The target is a putative F420-dependent oxidoreductase of the Rv2161c family, from Mycobacteriales.

Target sequence: MQFWSGTAFLPTRDLTTIASLLDKNGFTGVFTSDHLIYPRELRTPYPLTGDKPPWLPETQWPDSWVTIGALAAVTTRLRFSNAVYIVGARPLLEVAKQVATAAALSDGRVSLAVGTGWMREEFELLGQDFDNRGPRTTEMIHALRALWQGGWVSWRGEFYDVPEIMIEPHPPAPVPILCGGESDVALKRAARDCDGWVGTYYSWDDAVAIVGRLKEFRRRYDRADEPFEVIVSLSDPPSVDLYRRAEDIGVTGVMCAPWRDGRYREGIERFADDIITRCG

Starting binder sequence: MTIKERFDKLMKYFKDHGVDIDDIQEFIKNGGGDSSLSSKLDDDDMYQLLNLFDIMANFQDDDE

In silico complex, binder last:
Amino acid sequence: MQFWSGTAFLPTRDLTTIASLLDKNGFTGVFTSDHLIYPRELRTPYPLTGDKPPWLPETQWPDSWVTIGALAAVTTRLRFSNAVYIVGARPLLEVAKQVATAAALSDGRVSLAVGTGWMREEFELLGQDFDNRGPRTTEMIHALRALWQGGWVSWRGEFYDVPEIMIEPHPPAPVPILCGGESDVALKRAARDCDGWVGTYYSWDDAVAIVGRLKEFRRRYDRADEPFEVIVSLSDPPSVDLYRRAEDIGVTGVMCAPWRDGRYREGIERFADDIITRCG
Amino acid sequence: MTIKERFDKLMKYFKDHGVDIDDIQEFIKNGGGDSSLSSKLDDDDMYQLLNLFDIMANFQDDDE
């Protein structure tokens, strides 16, 4: 069982210290969240509230790849990923360069976990098309793998036409690409086009159901025997028995927030002692 | 259940425990530490607050 910690709502200046603690305490990795801006006039309602995001405008959301670069420099084993990164809100070649640079700096400890996003204003301000973000994300997944091979590479697809170019540094090993989302389209993208899937906040019964749907799609695409990461957060309190049961249904990693009483240091150490060291 | 239905259930849980959005925002502002909220919640309630943070940080819309 892999153990992944979040970074959300932590002060940006503390992230290197937190990553060092995670690395020393047997955590598998850390993931970043991707929120670019808080617009004063938000016309697109936040889907879960039907209104504004529930966090304040002053909430710190540091850039994923700048953050990962800094965390990689102060860690030796810790892996880095996203829950999730909105690739369709960025130019293809910028994503390609940023992730490849983080992969090189970390000696291959990064993966890319993609999502399609919700905030039209972010896409518009970044000059990217919101309405085609789904199929465009699918093409970006394949285009990125091609662009990271090293040497001269070109790409011609529905949305991107890249003449023969070279990107250096290129990743020292293939970068795993995971996908989030719980719609049939998102699960099919994960099963067909990705190396894994990331799911947010499930009760036990909902986790069993959605992992089962994911397995059905993987069988449909003849990919059931391939290595595949299934990383979820569970709503039930942490326990060794919970995570052994999760492993039995095909969960490969859990996203956890090991804070107790909001004290991340003590929470990290306690989670390691009570859970990580006791999991086989 | 959909992510929205799971979110609504969690928000109702906090409302039933006397915790509103302003209390949650105060907790976030303090980096998940030293707040009036942390002294009022038991360990299980604190874990549900961390679940709410996970949703808020990592939610993305997958309508296509």
């Amino acid at each position: 069982m892999q153990f992944w910690s979040g970074t959300a709502f932590l002060p940006t200046r503390d992230l290197t210290t937190i990553a060092s603690l995670l690395d020393k305490n047997g955590f598998t990795g850390v993931f970043t969240s991707d929120h670019l801006i808080y617009p004063r006039e938000l016309r697109t309602p936040y889907p879960l509230t039907g209104d504004k995001p529930p966090w304040l405008p002053e909430t710190q959301w540091p850039d994923s790849w700048v953050t990962i670069g800094a965390l990689a420099a102060v860690t030796t084993r810790l892996r880095f990923s996203n829950a999730v990164y909105i690739v369709g809100a960025r130019p293809l070649l910028e994503v390609a360069k940023q992730v490849a640079t983080a992969a090189a700096l970390s000696d291959g400890r990064v993966s890319l976990a993609v999502g399609t996003g919700w905030m039209r204003e972010e896409f518009e301000l970044l000059g990217q098309d919101f309405d085609n973000r789904g199929p465009r994300t699918t093409e970006m997944i394949h285009a990125l793998r091609a662009l990271w091979q090293g040497g001269w590479v070109s790409w011609r697809g529905e949305f991107y036409d890249v003449p023969e170019i070279m990107i250096e540094p290129h990743p020292p090993a293939p970068v795993p690409i995971l996908c989030g989302g719980e719609s049939d389209v998102a699960l099919k993208r994960a099963a067909r086009d990705c190396d894994g899937w990331v799911g947010t906040y499930y009760s036990w019964d909902d986790a069993v159901a959605i992992v089962g749907r994911l397995k059905e799609f993987r069988r449909r695409y003849d990919r059931a025997d391939e290595p595949f990461e299934v990383i979820v957060s569970l709503s039930d309190p942490p326990s060794v028995d919970l995570y052994r049961r999760a492993e039995d249904i095909g969960v490969t990693g859990v996203m956890c927030a090991p804070w107790r009483d909001g004290r991340y240091r003590e929470g990290i150490e306690r989670f390691a002692d009570d859970i990580i060291t006791r999991c086989g | 259940m959909t992510i929205k239905e799971r979110f609504d259930k969690l928000m109702k849980y906090f409302k039933d425990h006397g915790v509103d959005i302003d209390d949650i925002q105060e907790f976030i502002k303090n980096g998940g530490g030293d707040s009036s909220l942390s002294s009022k919640l038991d360990d299980d309630d604190m874990y549900q607050l961390l679940n709410l943070f996970d949703i808020m940080a990592n939610f993305q819309d997958d309508d296509e």

Every structure and binding effect here is a computed prediction, and none comes from a measurement.

## Positions 58 and 64

What happens if the binder takes N to A at position 58 and E to V at position 64? N58 hydrogen-bonds to target S33 and touches A83, while E64 rests against target G134 and V185 and forms a salt bridge with R189.

Predicted binding increases, making this the incumbent, the design that later variants build on and must beat. A58 keeps the A83 contact. V64 nestles against target T116, R133 and G134, and its backbone hydrogen-bonds to R189. Compact packing may outweigh the lost side-chain bonds, though either edit could be responsible.

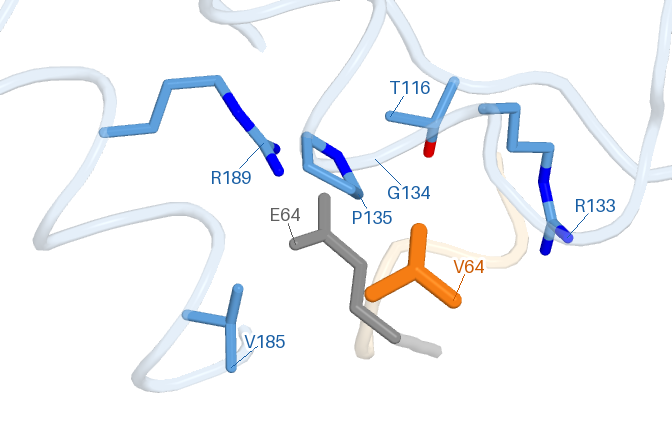
E to V at position 64 near target T116, R133, G134 and R189, with the old side chain gray, the new one orange and target residues blue. Only one of the repeated predictions is pictured each time, with dashes for its possible hydrogen bonds; the text goes by what most predictions agree on, which may be fewer bonds.

## Positions 1, 25 and 33

What is the verdict on M to I at position 1, Q to E at 25 and G to D at 33? M1's backbone bonds to target D206, Q25 bonds to the backbone of target P54, and G33 grazes target D261.

Much looser, by prediction. Both hydrogen bonds disappear, although E25 gains a salt bridge with target K52. Glutamate cannot donate a hydrogen bond as glutamine does, and D33, which finds no lasting partner, may be repelled by D261.

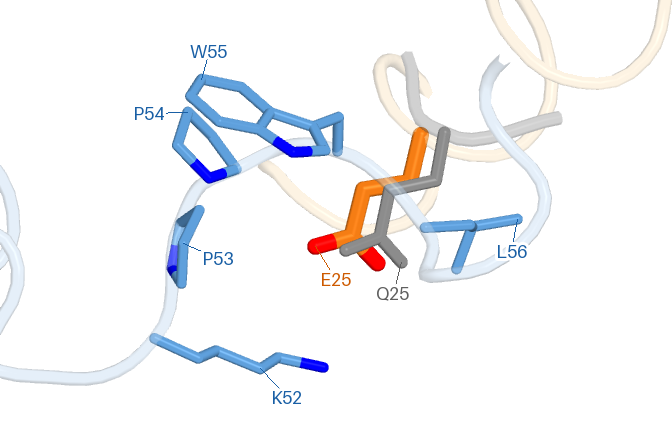
Q to E at position 25, with target K52, P54 and L56.

## Positions 34, 48 and 62

Is a variant with D to N at position 34, Q to D at 48 and D to V at 62 predicted to be tighter or looser? D34 has no stable contact, Q48 hydrogen-bonds to target Y201 and S235, and D62 bonds to target E182 and S183.

It is predicted to be far looser. N34 stays unengaged, while D48 and V62 only skim the target. Aspartate is probably too short to replace Q48, and valine has no polar group for S183.

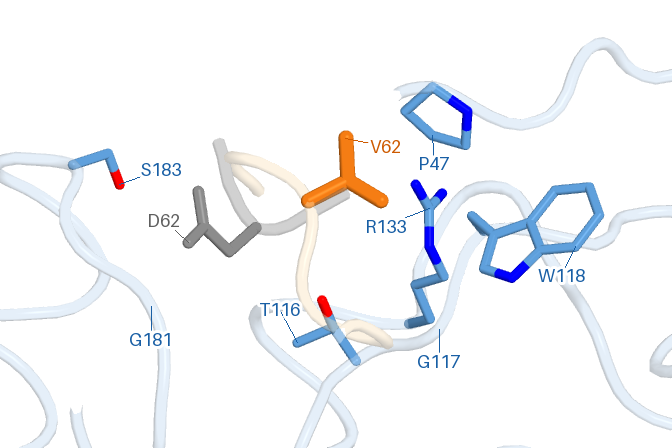
D to V at position 62, with target W118, R133, G181 and S183.

## Positions 25 and 31

Is Q to F at position 25 with G to W at 31 worth making, judging by predicted affinity? Q25 lies against target P54 and L56, and G31 brushes target F9 and P11.

No, it is predicted to bind worse. F25 adds contact with target W55 but loses the hydrogen bond to P54, and W31 spreads across target L10, P11 and W259. Small contacts fade elsewhere, so the bulky rings may disturb the fit.

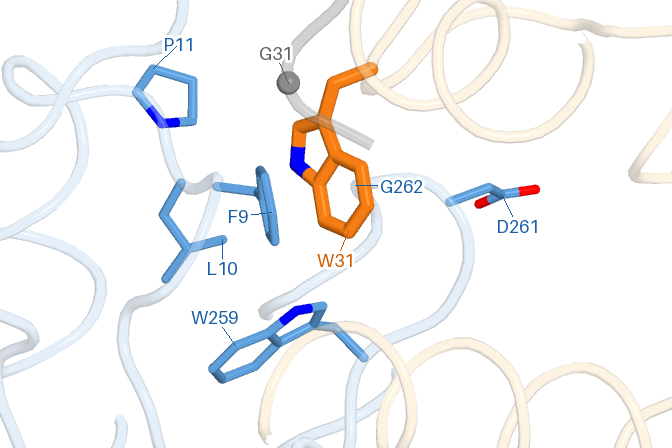
G to W at position 31, with target L10, P11 and W259.

## Positions 59 and 62

Would F to W at position 59 and D to A at 62 leave predicted binding unaffected? F59 sits among target Y46, P47, L48 and W118, and D62 bonds to target E182 and S183.

No, predicted binding drops. W59 holds on to L48 alone, and A62 keeps only a backbone bond to S183. Tryptophan may be too large here, and alanine cannot replace aspartate's side-chain bonding.

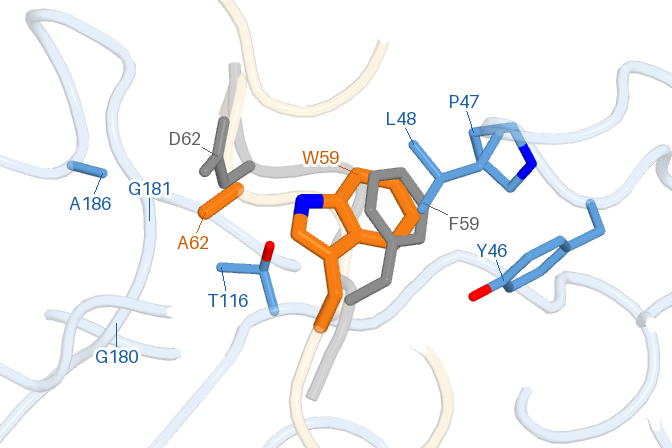
F to W at position 59 and D to A at 62, with target Y46, P47, L48 and G181.

## Positions 21 and 27

Do I to Q at position 21 and F to I at 27 compromise modelled binding? I21 leans on target P54, and F27 hardly reaches target D261.

No, the prediction roughly matches the incumbent, which stays. Q21 only grazes P54, and I27 has no lasting contact. Both positions seem peripheral to the interface.

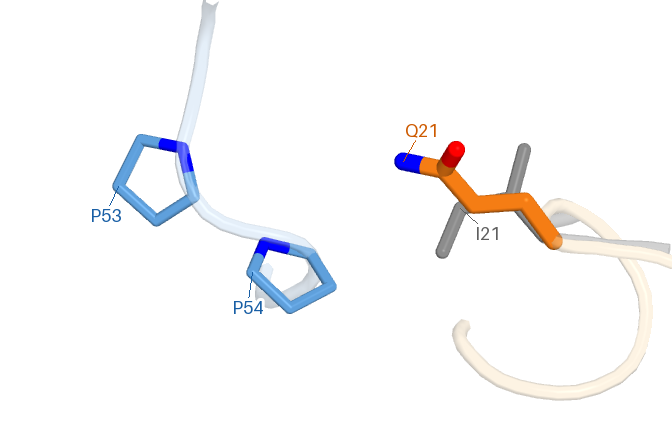
I to Q at position 21, with target P53 and P54.

## Positions 43, 48 and 64

What happens with D to V at position 43, Q to W at 48 and V to T at 64? D43 forms a salt bridge with target R260, Q48 bonds to target Y201 and S235, and V64 rests on target T116, R133 and G134.

Predicted binding decreases. The new residues make only glancing contacts, and T64 shifts toward target S183. The lost salt bridge, hydrogen bonds and packing could each contribute.

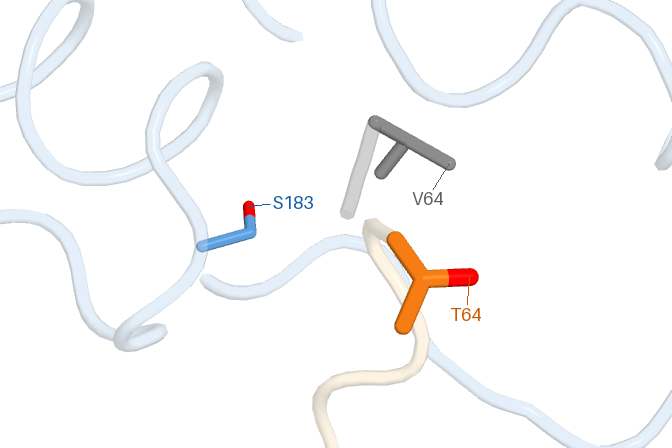
V to T at position 64 near target S183, with the old binder laid onto the new pose.

## Positions 43, 59 and 62

How do D to E at position 43, F to W at 59 and D to N at 62 fare? D43 pairs with target R260, F59 spans target Y46, P47, L48 and W118, and D62 bonds to target E182 and S183.

The predicted verdict is looser. E43 preserves the salt bridge, but W59 misses W118 and N62 bonds to S183 only through its backbone. Binder D61 also loses backbone bonds, suggesting that the tail tolerates even similar side chains poorly.

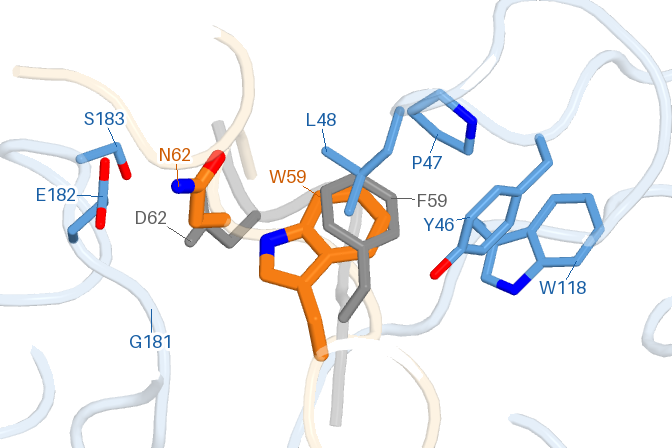
F to W at position 59 and D to N at 62, with target Y46, W118, G181 and S183.

## Positions 34 and 47

Against the incumbent, is D to N at position 34 with Y to D at 47 expected to be tighter or looser? D34 has no regular partner. Y47 bonds to the backbone of target L234 and D236 and lies against P237 and P238.

Looser, in the prediction. N34 again contacts nothing consistently, and D47 forms a salt bridge with target R260. That is probably a poor trade for tyrosine, whose ring suits prolines and whose hydroxyl can reach the backbone.

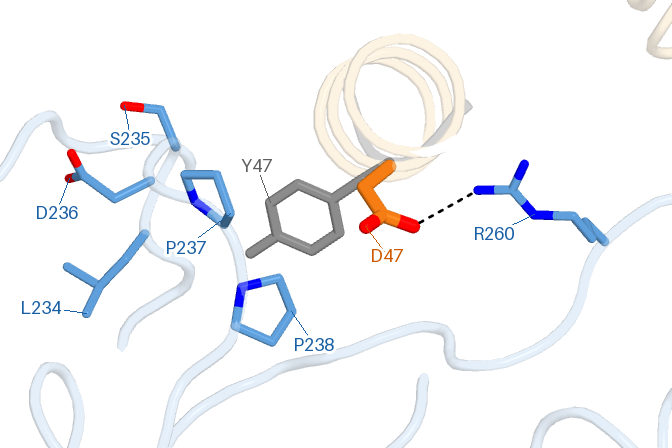
Y to D at position 47, with target L234, D236, P237, P238 and R260.

## Positions 62 and 63

Are D to M at position 62 and D to N at 63 worth synthesizing? D62 lies by target G181 and A186 and bonds to S183, which D63 also touches.

No, weaker binding is expected. M62 turns to target P47, and N63 loses steady contact. The tail seems to need a short acidic residue to stay seated by S183.

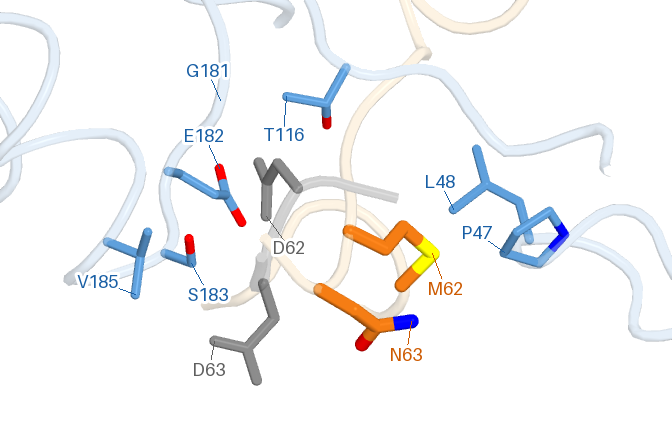
D to M at position 62 and D to N at 63, with target P47, G181 and S183.

## Positions 20 and 32

Is computed binding indifferent to D to T at position 20 and G to K at 32? D20 has no stable contact, and G32 makes a backbone hydrogen bond with target G262.

Yes, predicted binding is essentially unaffected, so the incumbent stays. T20 remains unengaged. K32 keeps the G262 bond, adds one to the backbone of target A8 and touches F9 and L10. These contacts don't explain the lack of a gain.

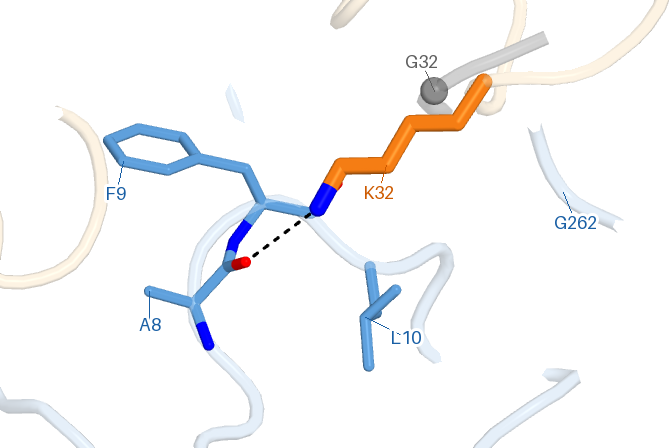
G to K at position 32, with target A8, F9, L10 and G262.

## Positions 6 and 59

Do R to L at position 6 and F to Q at 59 compromise expected binding? R6 forms a salt bridge with target E182, bonds to the backbone of T200 and Y201, and touches Y202. F59 occupies the target's Y46, P47, L48 and W118 patch.

Yes, severely, according to the prediction. The complex cannot be modelled reliably, so its contacts are unknown. Removing a charged anchor and an aromatic one together is the likely cause.

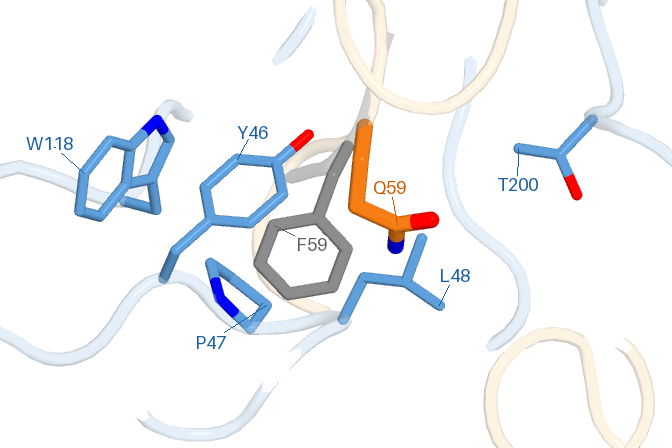
F to Q at position 59, with target Y46, P47, L48 and W118.

## Positions 43 and 64

What follows from D to T at position 43 and V to E at 64? D43 pairs with target R260, and V64 sits against target T116, R133 and G134.

Predicted binding decreases. T43 loses the salt bridge, and the restored E64 only brushes the target, without regaining its bridge to R189. This fits a preference for valine, though the edit at 43 could also account for the drop.

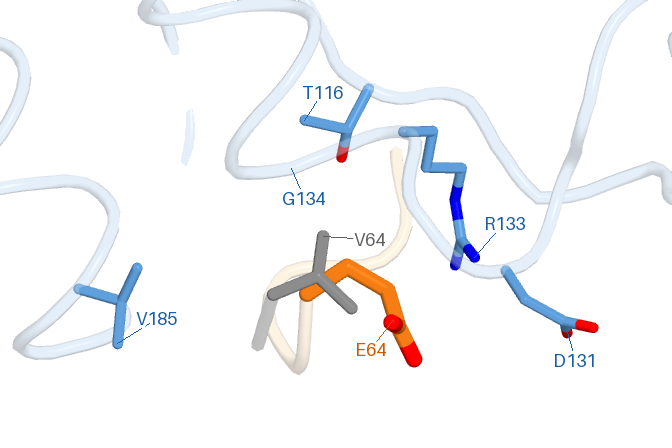
V to E at position 64, with target T116, R133, G134 and V185.

## Positions 6 and 46

Is the prediction tighter, looser or the same for R to K at position 6 and M to D at 46? R6 links target E182, T200, Y201 and Y202, while M46 rests on target R260.

Far looser, as computed. K6 keeps Y201 and reaches target D206 but loses the rest. D46 gains a salt bridge with R260, while neighboring binder residues Y47 and Q48 lose hydrogen bonds. Lysine probably cannot reproduce arginine's branched bonding, and the new acid may unsettle its helix.

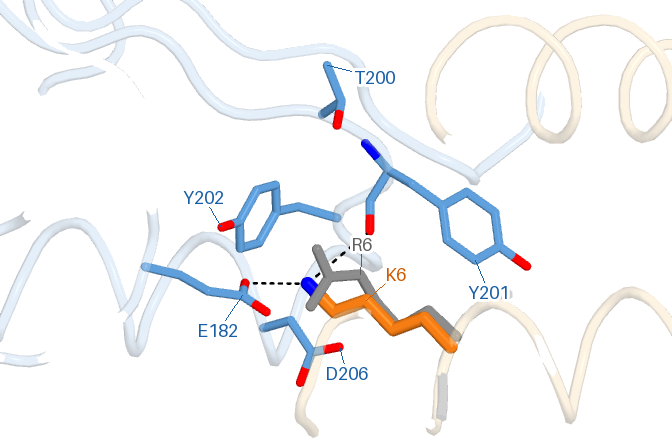
R to K at position 6, with target E182, T200, Y201, Y202 and D206.

## Positions 28, 56 and 60

Which way does modelled binding move with I to M at position 28, M to I at 56 and Q to S at 60? I28 touches target F9, M56 touches target F9, P54 and W55 and bonds to Y46, and Q60 lies along target G115 and G117.

It is predicted to tighten, and this becomes the incumbent. M28 extends to W55, I56 keeps the packing without the Y46 bond, and S60 bonds to the backbone of target T116 and G117. Fuller hydrophobic packing and serine's close fit are both plausible reasons.

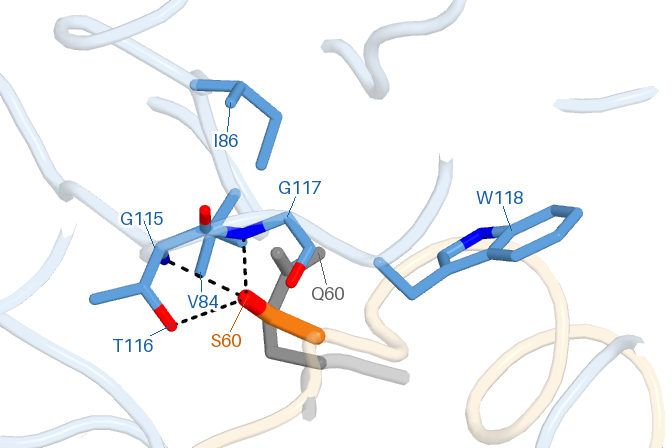
Q to S at position 60, with target G115, T116 and G117.

## Positions 32 and 50

Are G to Q at position 32 and L to K at 50 worth making? In the new incumbent, G32 only skims target F9, D261 and G262, and L50 touches target A257.

Yes, the variant is predicted to bind more tightly, and both edits are kept. Q32 bonds to the backbone of target A8 and touches F9. K50 lies along target C256 and A257 and bonds to the backbone of M255. Lysine at 32 made similar contacts without a gain, which hints that K50 matters, though neither edit is tested alone.

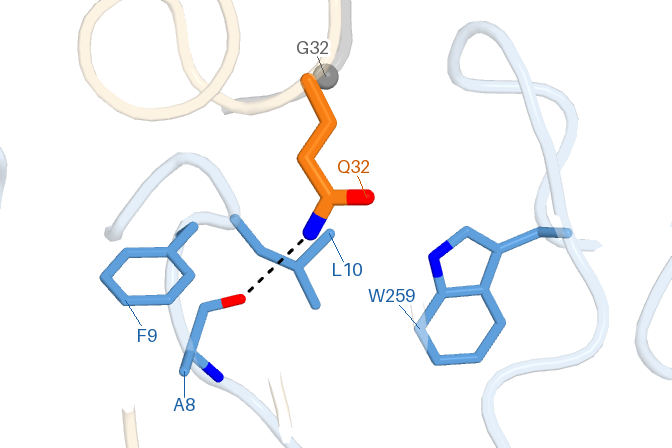
G to Q at position 32, with target A8, F9 and L10.

## What the target wants

The best design carries M28, Q32, K50, I56, A58, S60 and V64. Its modelled interface is confident, and it is predicted to bind far better than the start.

Final binder sequence: MTIKERFDKLMKYFKDHGVDIDDIQEFMKNGQGDSSLSSKLDDDDMYQLKNLFDIIAAFSDDDV

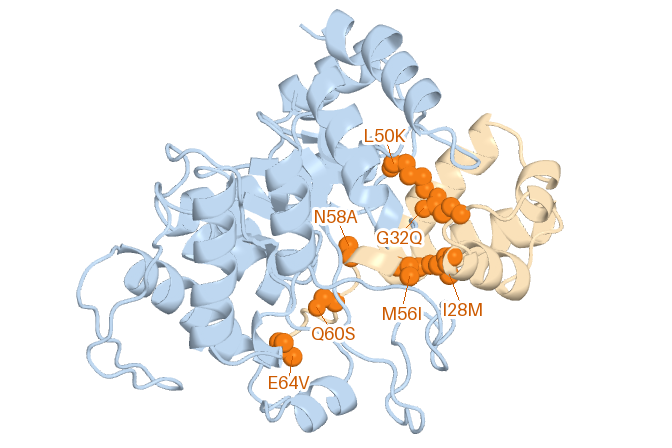
The final complex, with the target pale blue, the binder pale orange and side chains that differ from the start as orange spheres.

Because edits came in groups, each position's role is an inference. The predictions favor keeping binder R6 for target E182 and Y201, Y47 for the target's L234 to P238 stretch, and F59 for the patch around target Y46 and W118. They also favor an acid at binder position 43 for target R260, and the hydrogen bonds of binder Q48 and D62.

Hydrophobic side chains at binder positions 28 and 56 suit target F9 and W55. The tail appears to prefer compact residues such as A58, S60 and V64, while binder Q32 and K50 offer donors to exposed target backbone.

The predictions discourage tryptophan at the binder positions tried (31, 48 and 59), assuming that lysine can replace R6, and adding acids at 25, 46 or 47 for a new salt bridge at the expense of existing hydrogen bonds.